User: The target is a helix-turn-helix transcriptional regulator from Gluconobacter.

Target sequence: MGEALEQLLTAQEVADKLRTTPSNLYRKIKAGKFPAPIQLSIRCVRWRESDVVEWLNNLPTSVPSEADLELA

Starting antibody Fv, heavy chain (HC) and light chain (LC): VH: QVQLVQSGAEVKKPGSSVKVSCKASGGIFDEYIIHWVRQAPGQGLEWMGGILPIFGRTDYNQRFKGRVTITADESTSTAYMELSSLRSEDTAVYYCARDPAGTEHRHGFDYWGQGTLVTVSS VL: DIVMTQTPLSLSVTPGQPASISCRSSQSLLGSDGKNYLHWYLQKPGQSPQLLIYFASNRYSGVPDRFSGSGSGTDFTLKISRVEAEDVGVYYCMQTVGIIVTFGQGTKLEIK

Here is the predicted structure of the unmutated complex.
Amino acid sequence: MGEALEQLLTAQEVADKLRTTPSNLYRKIKAGKFPAPIQLSIRCVRWRESDVVEWLNNLPTSVPSEADLELA
Amino acid sequence: QVQLVQSGAEVKKPGSSVKVSCKASGGIFDEYIIHWVRQAPGQGLEWMGGILPIFGRTDYNQRFKGRVTITADESTSTAYMELSSLRSEDTAVYYCARDPAGTEHRHGFDYWGQGTLVTVSS
Amino acid sequence: DIVMTQTPLSLSVTPGQPASISCRSSQSLLGSDGKNYLHWYLQKPGQSPQLLIYFASNRYSGVPDRFSGSGSGTDFTLKISRVEAEDVGVYYCMQTVGIIVTFGQGTKLEIK
Repeated sequence: MGEALEQLLTAQEVADKLRTTPSNLYRKIKAGKFPAPIQLSIRCVRWRESDVVEWLNNLPTSVPSEADLELA
Repeated sequence: QVQLVQSGAEVKKPGSSVKVSCKASGGIFDEYIIHWVRQAPGQGLEWMGGILPIFGRTDYNQRFKGRVTITADESTSTAYMELSSLRSEDTAVYYCARDPAGTEHRHGFDYWGQGTLVTVSS
Repeated sequence: DIVMTQTPLSLSVTPGQPASISCRSSQSLLGSDGKNYLHWYLQKPGQSPQLLIYFASNRYSGVPDRFSGSGSGTDFTLKISRVEAEDVGVYYCMQTVGIIVTFGQGTKLEIK
């Protein structure tokens, strides 16, 4: 039942939630380490909020998942 | 320091094709949209299409209906526009322009190439 | 396609006097983010277009403050408070709210 559309987030909105930059998100996507967006057009790249939340919830809580993965 | 440098002027016969290149420097090529805009002599600006290289997505102005192919080569930071089945009406200056995808502060085409004159004559 | 209509198509201005250019769109340019996806360009003679104003009212870096943009929805205005000789050229509005990008017809500004 799709009574309300799921919230779609821009790259900037995702970056803000994760306290990072859109450029960093694109690097993660290219590396296979962040969900790929929905591409509605060349100017309209969006993420489902639920996909971002799921990704965040599945991150390990203690790190040494390669200590060099800290974002610059 | 962002620069878009286009290939040189071309003279073509009707029915042939032209491929114009646009080499980007001074930025992260695959994250930016490269647009192609043309301007016939004495006329205004006409958007042809664009590419978002990181995902390979293209969008085209339907007025060109299958005559335009836009591609990108990430390894050389170069976008290409190929226009086929050339007609005299395709005589124009062809520009590439950069659009920073996904950033609120950079909507609008902020950097433009120098333009490439394509002349179609018999 | 969203049709962009500029008025006037030609403008002759005495140096130091103001100039005003209108751009009207066939559909609203207001995005869901509250921004108007309307941008202004100047193409000086023999040059590529250069960005002046983005999102209707924001001056691009290096653009003199005598240039200002205003408007919302379907009606937009570019103003030059005091025209200078270097402002000669053709002014275009451009919308990016739709998938297909469109420009106004251009307004040629000349000094008389």

Reply: All structures and effects on binding discussed here come from computed models of the complex, not from measurements.

User: Numbering each chain sequentially, what does HC Glu31Asp/Arg57Tyr do?

Reply: Glu31 in CDR-H1 hydrogen-bonds to target Ser23 and touches Tyr26, while Arg57 in CDR-H2 bonds to the target's Leu40 backbone and lies against Ser41 and Ile42. The mutant ranks better and becomes the best design so far. Asp31 forms a salt bridge with target Arg27, and Tyr57 meets target Pro37, Gln39 and Val45, bonding to the Pro37 backbone. Either mutation could account for the gain.

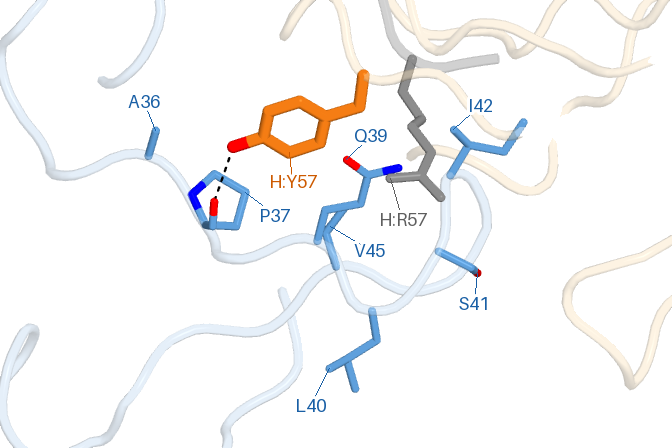
HC Arg57Tyr near target Pro37, Gln39 and Val45, with the old side chain gray, the new one orange and target residues blue. The close-ups each come from a single predicted structure, whose polar contacts are dashed; the text goes by what most predictions agree on, which may be fewer bonds.

User: What about HC Gly50Trp?

Reply: Gly50 in CDR-H2 only grazes target Ile42. The mutation is predicted to be highly damaging and is dropped. No reliable binding arrangement emerges, possibly because there is no room for an indole ring here.

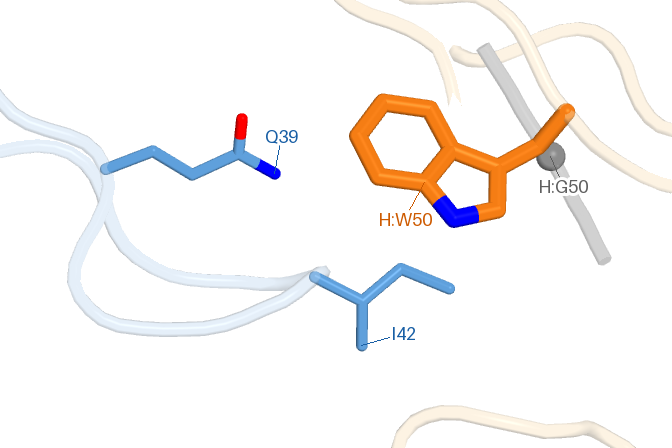
HC Gly50Trp with target Gln39 and Ile42.

User: How does HC Asp59Gln/Asp99Asn fare?

Reply: Asp59 in CDR-H2 rests against target Ser41 and Ile42, hydrogen-bonding to Gln39 and the Ile42 backbone. Asp99 in CDR-H3 has marginal contact with target Arg43. This mutant ranks far worse, so both aspartates stay. The complex cannot be modelled with confidence, and although losing two negative charges may matter, their effects cannot be separated.

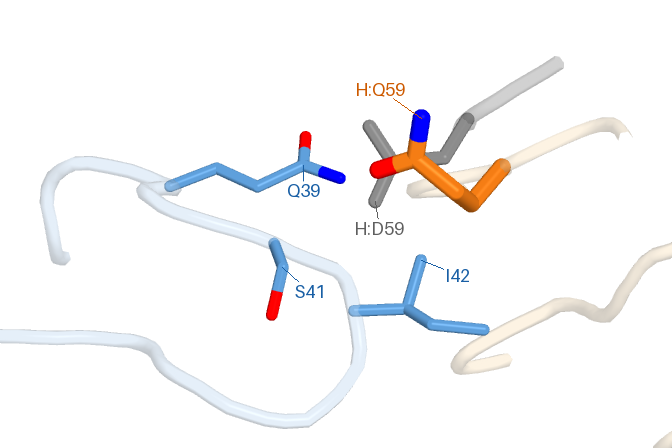
HC Asp59Gln beside target Gln39, Ser41 and Ile42.

User: And HC Asp59Thr alone?

Reply: This replaces the same partner of target Gln39, Ser41 and Ile42 while leaving HC Asp99 intact. Predicted binding is greatly reduced, again without a dependable structure. Asp59 is retained, and it seems that a short, branched, neutral side chain cannot stand in for its carboxylate.

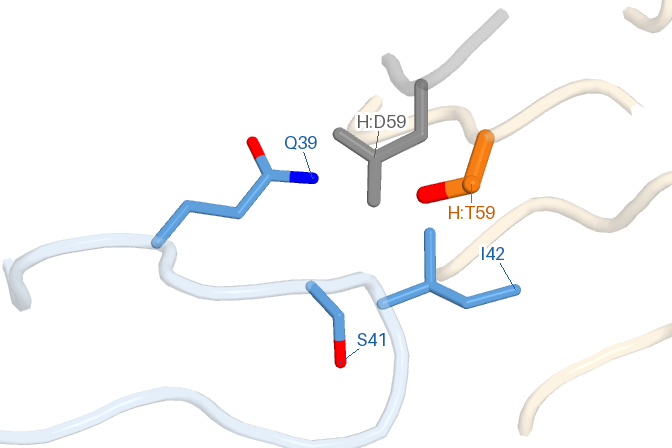
HC Asp59Thr beside target Gln39, Ser41 and Ile42.

User: What happens with HC Thr103Ser?

Reply: Thr103 in CDR-H3 leans on target Tyr26. The mutation is predicted to be neutral and is not carried forward. Ser103 makes no consistent contact, while HC Ala101 now touches target Arg43, perhaps offsetting a small loss.

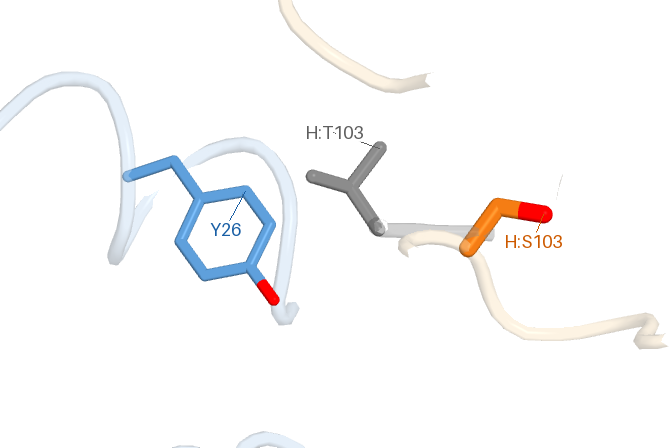
HC Thr103Ser with target Tyr26.

User: What about its neighbor, HC Gly102Leu?

Reply: Gly102 just brushes target Tyr26. Leucine is predicted to be beneficial and joins the best design so far. Its side chain fits against target Tyr26, Arg43 and Val45, and its backbone hydrogen-bonds to Tyr26. Filling this space probably outweighs the hydrogen bonds lost at HC Tyr57 and Thr58.

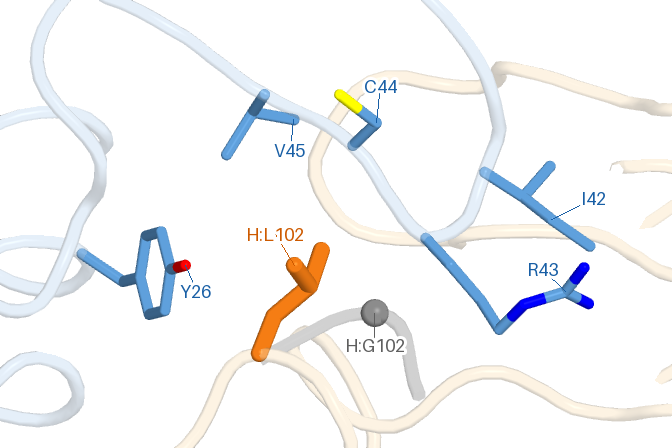
HC Gly102Leu among target Tyr26, Arg43 and Val45.

User: What is the effect of HC Phe55Gln?

Reply: Phe55 in CDR-H2 covers a hydrophobic patch formed by target Tyr26, Ile29 and Pro37. The mutant ranks far worse and is set aside. Gln55 touches only target Gln39, and HC Leu102 loses its backbone bond to target Tyr26. A polar amide is probably a poor substitute for a broad ring on this surface.

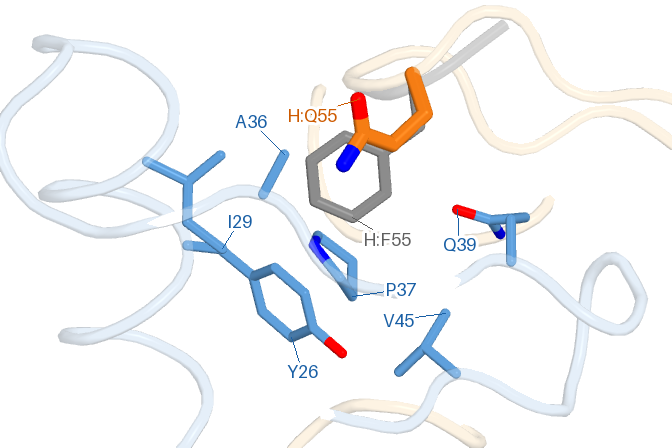
HC Phe55Gln with target Tyr26, Ile29, Pro37 and Gln39.

User: How does HC Leu52Val/Glu104Ala compare?

Reply: Leu52 in CDR-H2 skims target Gln39, Ile42 and Val45. Glu104 in CDR-H3 contacts target Thr21 and Pro22 and bonds to the Ser23 backbone. Together the mutations are predicted to be harmful, and neither is kept. Val52 settles against target Ile42, but Ala104 has no lasting contact. Losing the glutamate's hold near the start of a target helix is a plausible cause, though the valine may contribute.

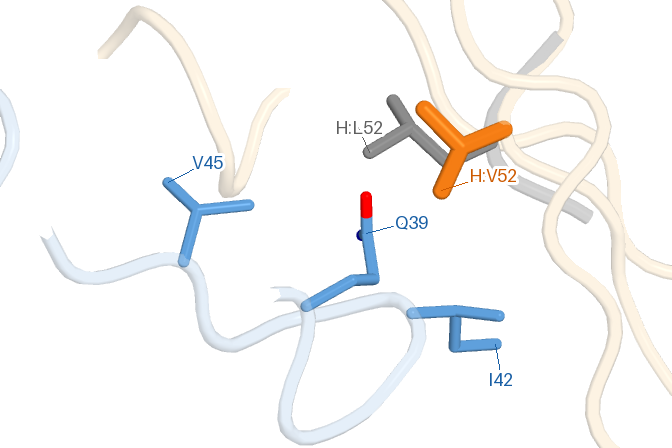
HC Leu52Val near target Gln39, Ile42 and Val45.

User: On the light chain, what does LC Thr96Asp do?

Reply: Thr96 in CDR-L3 lies against target Arg43 and hydrogen-bonds to it through its own backbone. Predicted binding is essentially unchanged, so threonine stays. Asp96 hardly reaches the arginine, which suggests that a nearby opposite charge adds little without suitable geometry.

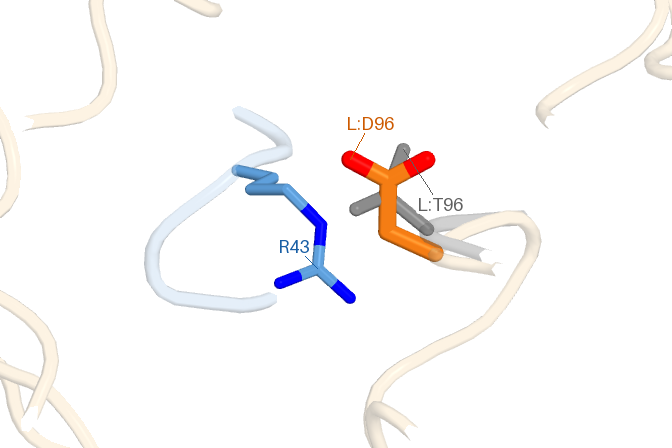
LC Thr96Asp with target Arg43.

User: And LC Thr96Trp?

Reply: Starting from the same threonine contacts with target Arg43, this mutant ranks worse and is discarded. Trp96 keeps the backbone bond and also reaches target Ile42, but the antibody shifts, and HC Ile33 and Ala101 lose contact with target Arg43. The large ring may displace neighbors that already fit well.

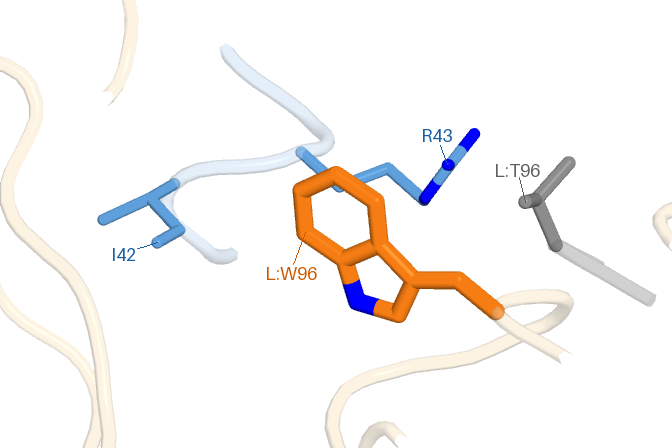
LC Thr96Trp with target Ile42 and Arg43.

User: What about LC Tyr37Glu?

Reply: Tyr37 in CDR-L1 has no persistent contact with the target. Predicted binding is improved, making this the best design so far. Glu37 forms a salt bridge with target Arg43. Unlike aspartate at LC 96, this carboxylate appears well placed to meet the positively charged guanidinium group.

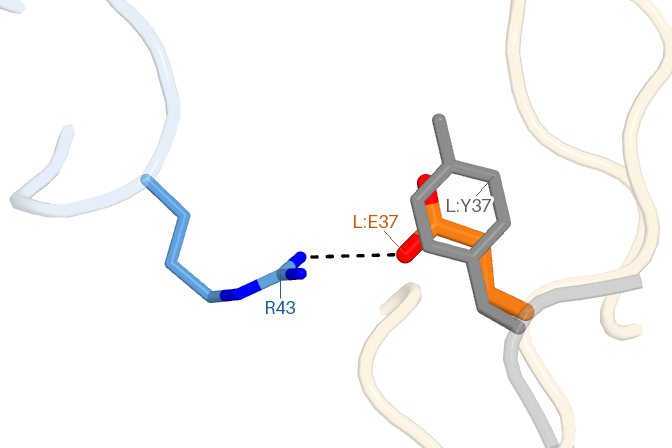
LC Tyr37Glu with target Arg43.

User: How does HC His35Trp turn out?

Reply: His35 in CDR-H1 sits against target Arg43. The mutation is predicted to be deleterious, and histidine remains. Trp35 still touches the arginine, but HC Asp59 loses target Ser41, and HC Glu104 loses target Thr21 and a bond to Ser23. The extra bulk seems to disturb the fit elsewhere.

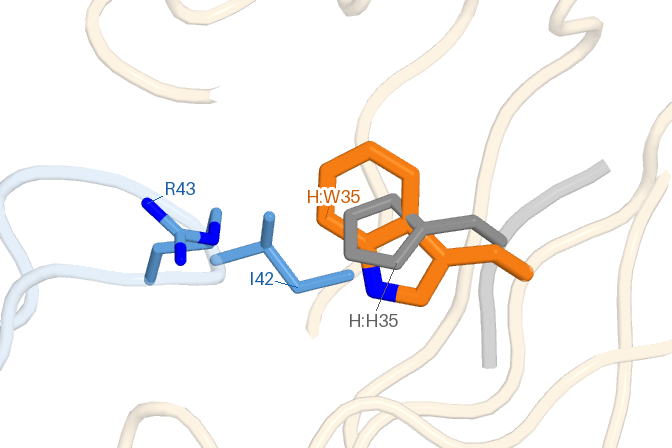
HC His35Trp near target Ile42 and Arg43.

User: What does HC Leu102Phe do?

Reply: Leu102 contacts target Tyr26, Arg43 and Val45, with a backbone bond to Tyr26. Phenylalanine ranks far worse and is not adopted. It touches all three plus target Ile42, but the backbone bond disappears, as does the salt bridge from HC Asp31 to target Arg27. A new bond from LC Ser32 to target Arg46 does not compensate. The ring is probably too large for this space.

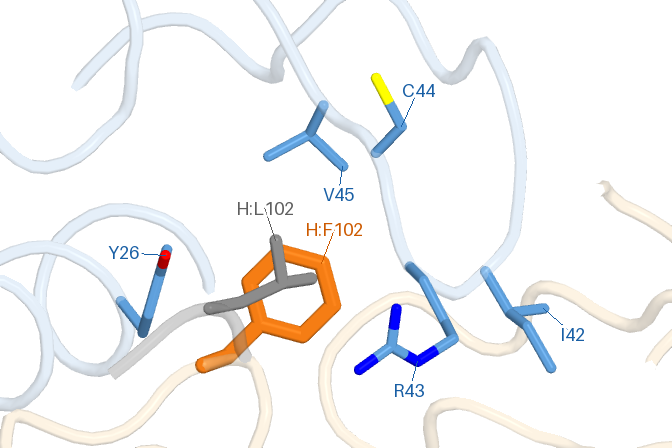
HC Leu102Phe among target Tyr26, Ile42, Arg43 and Val45.

User: What is predicted for HC Phe55Lys/Asp59Tyr?

Reply: Phe55 now covers target Tyr26, Ile29, Pro37 and Gln39, while Asp59 meets target Ser41 and Ile42 and bonds to the latter's backbone. The pair is predicted to be very harmful and is dropped. Lys55 finds no stable partner, and Tyr59 bonds to the target's Gln39 backbone instead. The antibody shifts, bringing HC Arg106 close to the like-charged target Arg43. Both positions have already been sensitive to single mutations, so both may contribute.

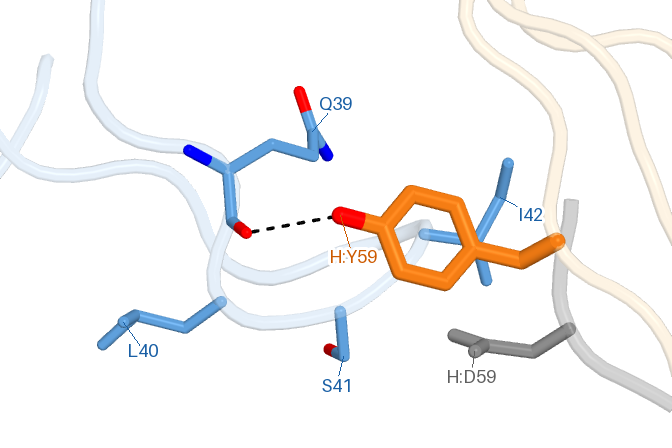
HC Asp59Tyr beside target Gln39, Leu40, Ser41 and Ile42.

User: And HC Leu52His?

Reply: Leu52 makes only glancing contact with target Gln39, Ile42 and Val45. Predicted binding is reduced, so leucine stays. His52 scarcely meets target Ile42. HC Asp31 leaves target Tyr26 and gains a bond to target Ser23, while HC Glu104 loses one. These small rearrangements do not clearly explain the result.

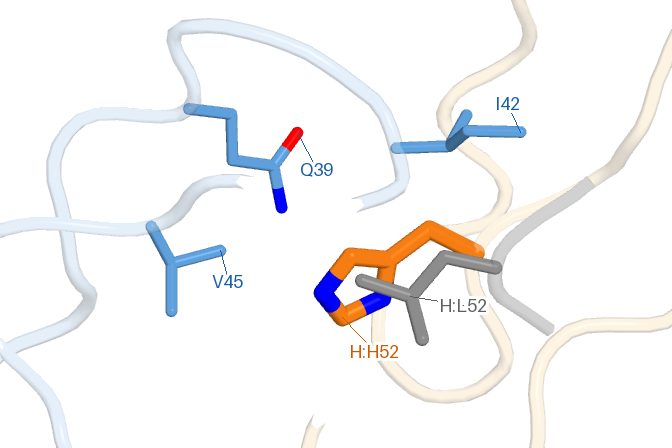
HC Leu52His near target Gln39, Ile42 and Val45.

User: How about HC Asp30Glu?

Reply: Asp30 in CDR-H1 forms a salt bridge with target Lys30. The longer acid is predicted to be tolerated, but is not carried forward. Glu30 pairs with both target Arg27 and Lys30, a gain perhaps cancelled by contacts lost at HC Leu102 and Glu104.

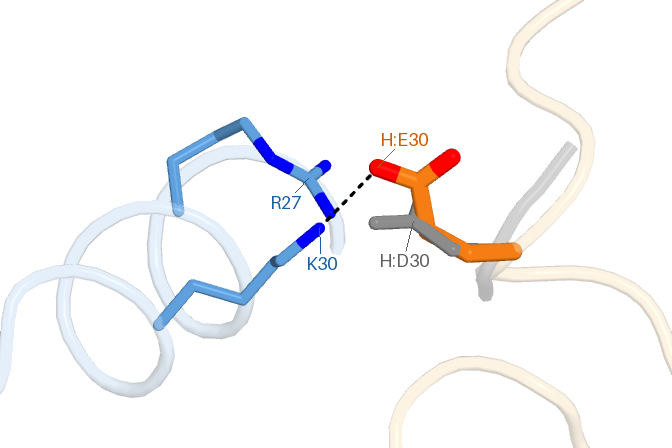
HC Asp30Glu with target Arg27 and Lys30.

User: What happens with HC Leu102Asn?

Reply: This replaces the leucine lying between target Tyr26, Arg43 and Val45. The mutation is predicted to be neutral, and the best design so far keeps leucine. Asn102 preserves the backbone bond to target Tyr26 and the contact with Val45, and adds a bond to the Ile42 backbone. The two side chains have similar shapes, so fit may matter more here than hydrophobicity.

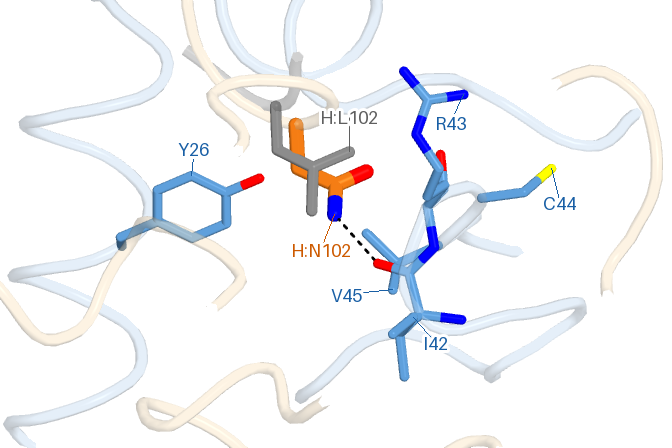
HC Leu102Asn among target Tyr26, Ile42, Arg43 and Val45.

User: What about HC Leu102Val/Glu104Asp?

Reply: Leu102 has those same contacts, and Glu104 touches target Thr21 and Pro22 while bonding to the backbone and side chain of Ser23. The mutant ranks worse and is not kept. Val102 touches only target Tyr26, without the backbone bond, and Asp104 keeps its bonds to target Ser23 but loses Thr21. Shorter reach is a likely reason, though neither mutation can be singled out.

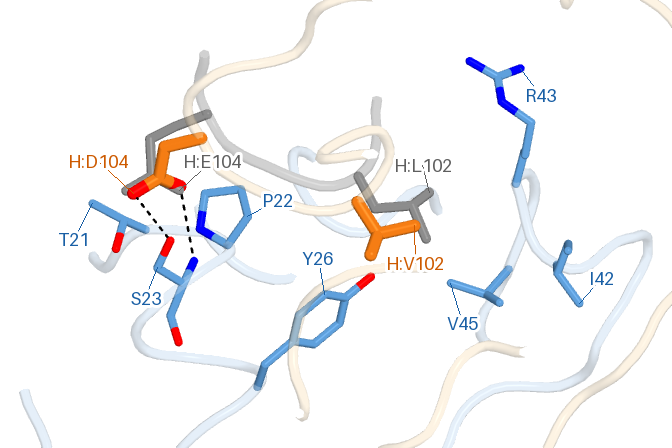
HC Leu102Val/Glu104Asp with target Thr21, Pro22, Ser23, Tyr26 and Val45.

User: Which design is best overall?

Reply: The one carrying HC Glu31Asp/Arg57Tyr/Gly102Leu and LC Tyr37Glu. It ranks far better than the start, and its interface is predicted with moderate confidence.

Its sequence: VH: QVQLVQSGAEVKKPGSSVKVSCKASGGIFDDYIIHWVRQAPGQGLEWMGGILPIFGYTDYNQRFKGRVTITADESTSTAYMELSSLRSEDTAVYYCARDPALTEHRHGFDYWGQGTLVTVSS VL: DIVMTQTPLSLSVTPGQPASISCRSSQSLLGSDGKNELHWYLQKPGQSPQLLIYFASNRYSGVPDRFSGSGSGTDFTLKISRVEAEDVGVYYCMQTVGIIVTFGQGTKLEIK

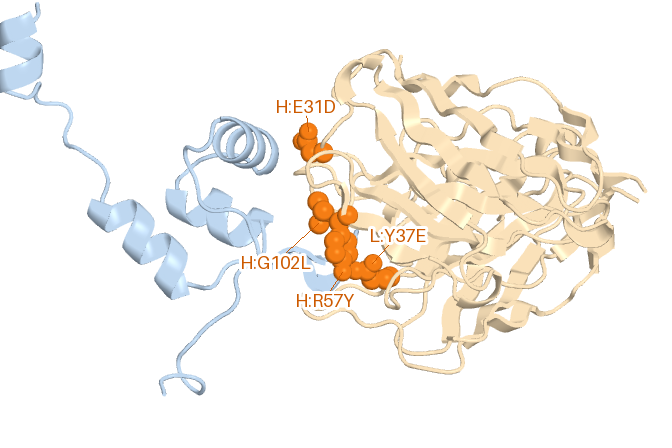
The whole final complex, with the target pale blue, the antibody pale orange and side chains that differ from the start as orange spheres.

User: What does this target want from a binder?

Reply: The predictions favor hydrophobic cover for target Tyr26, Ile29 and Pro37, supplied by the ring of HC Phe55, and a medium-sized residue at HC 102, leucine or asparagine, that reaches target Val45 while keeping its backbone bond to Tyr26. Along the target's Gln39 to Ile42 stretch they strongly favor aspartate at HC 59. Tyrosine at HC 57 also fits there, though its benefit is seen only together with HC Asp31.

They also favor well-placed acids: LC Glu37 and HC Asp99 for target Arg43, HC Asp31 for target Arg27, and HC Glu74 plus either acid at HC 30 for target Lys30. HC Glu104 adds hydrogen bonds to target Ser23.

The models argue against tryptophan at HC 35, HC 50 or LC 96, phenylalanine at HC 102, histidine at HC 52 and polar replacements for HC Phe55. They tend to reward an added contact when most of the surrounding interface stays in place.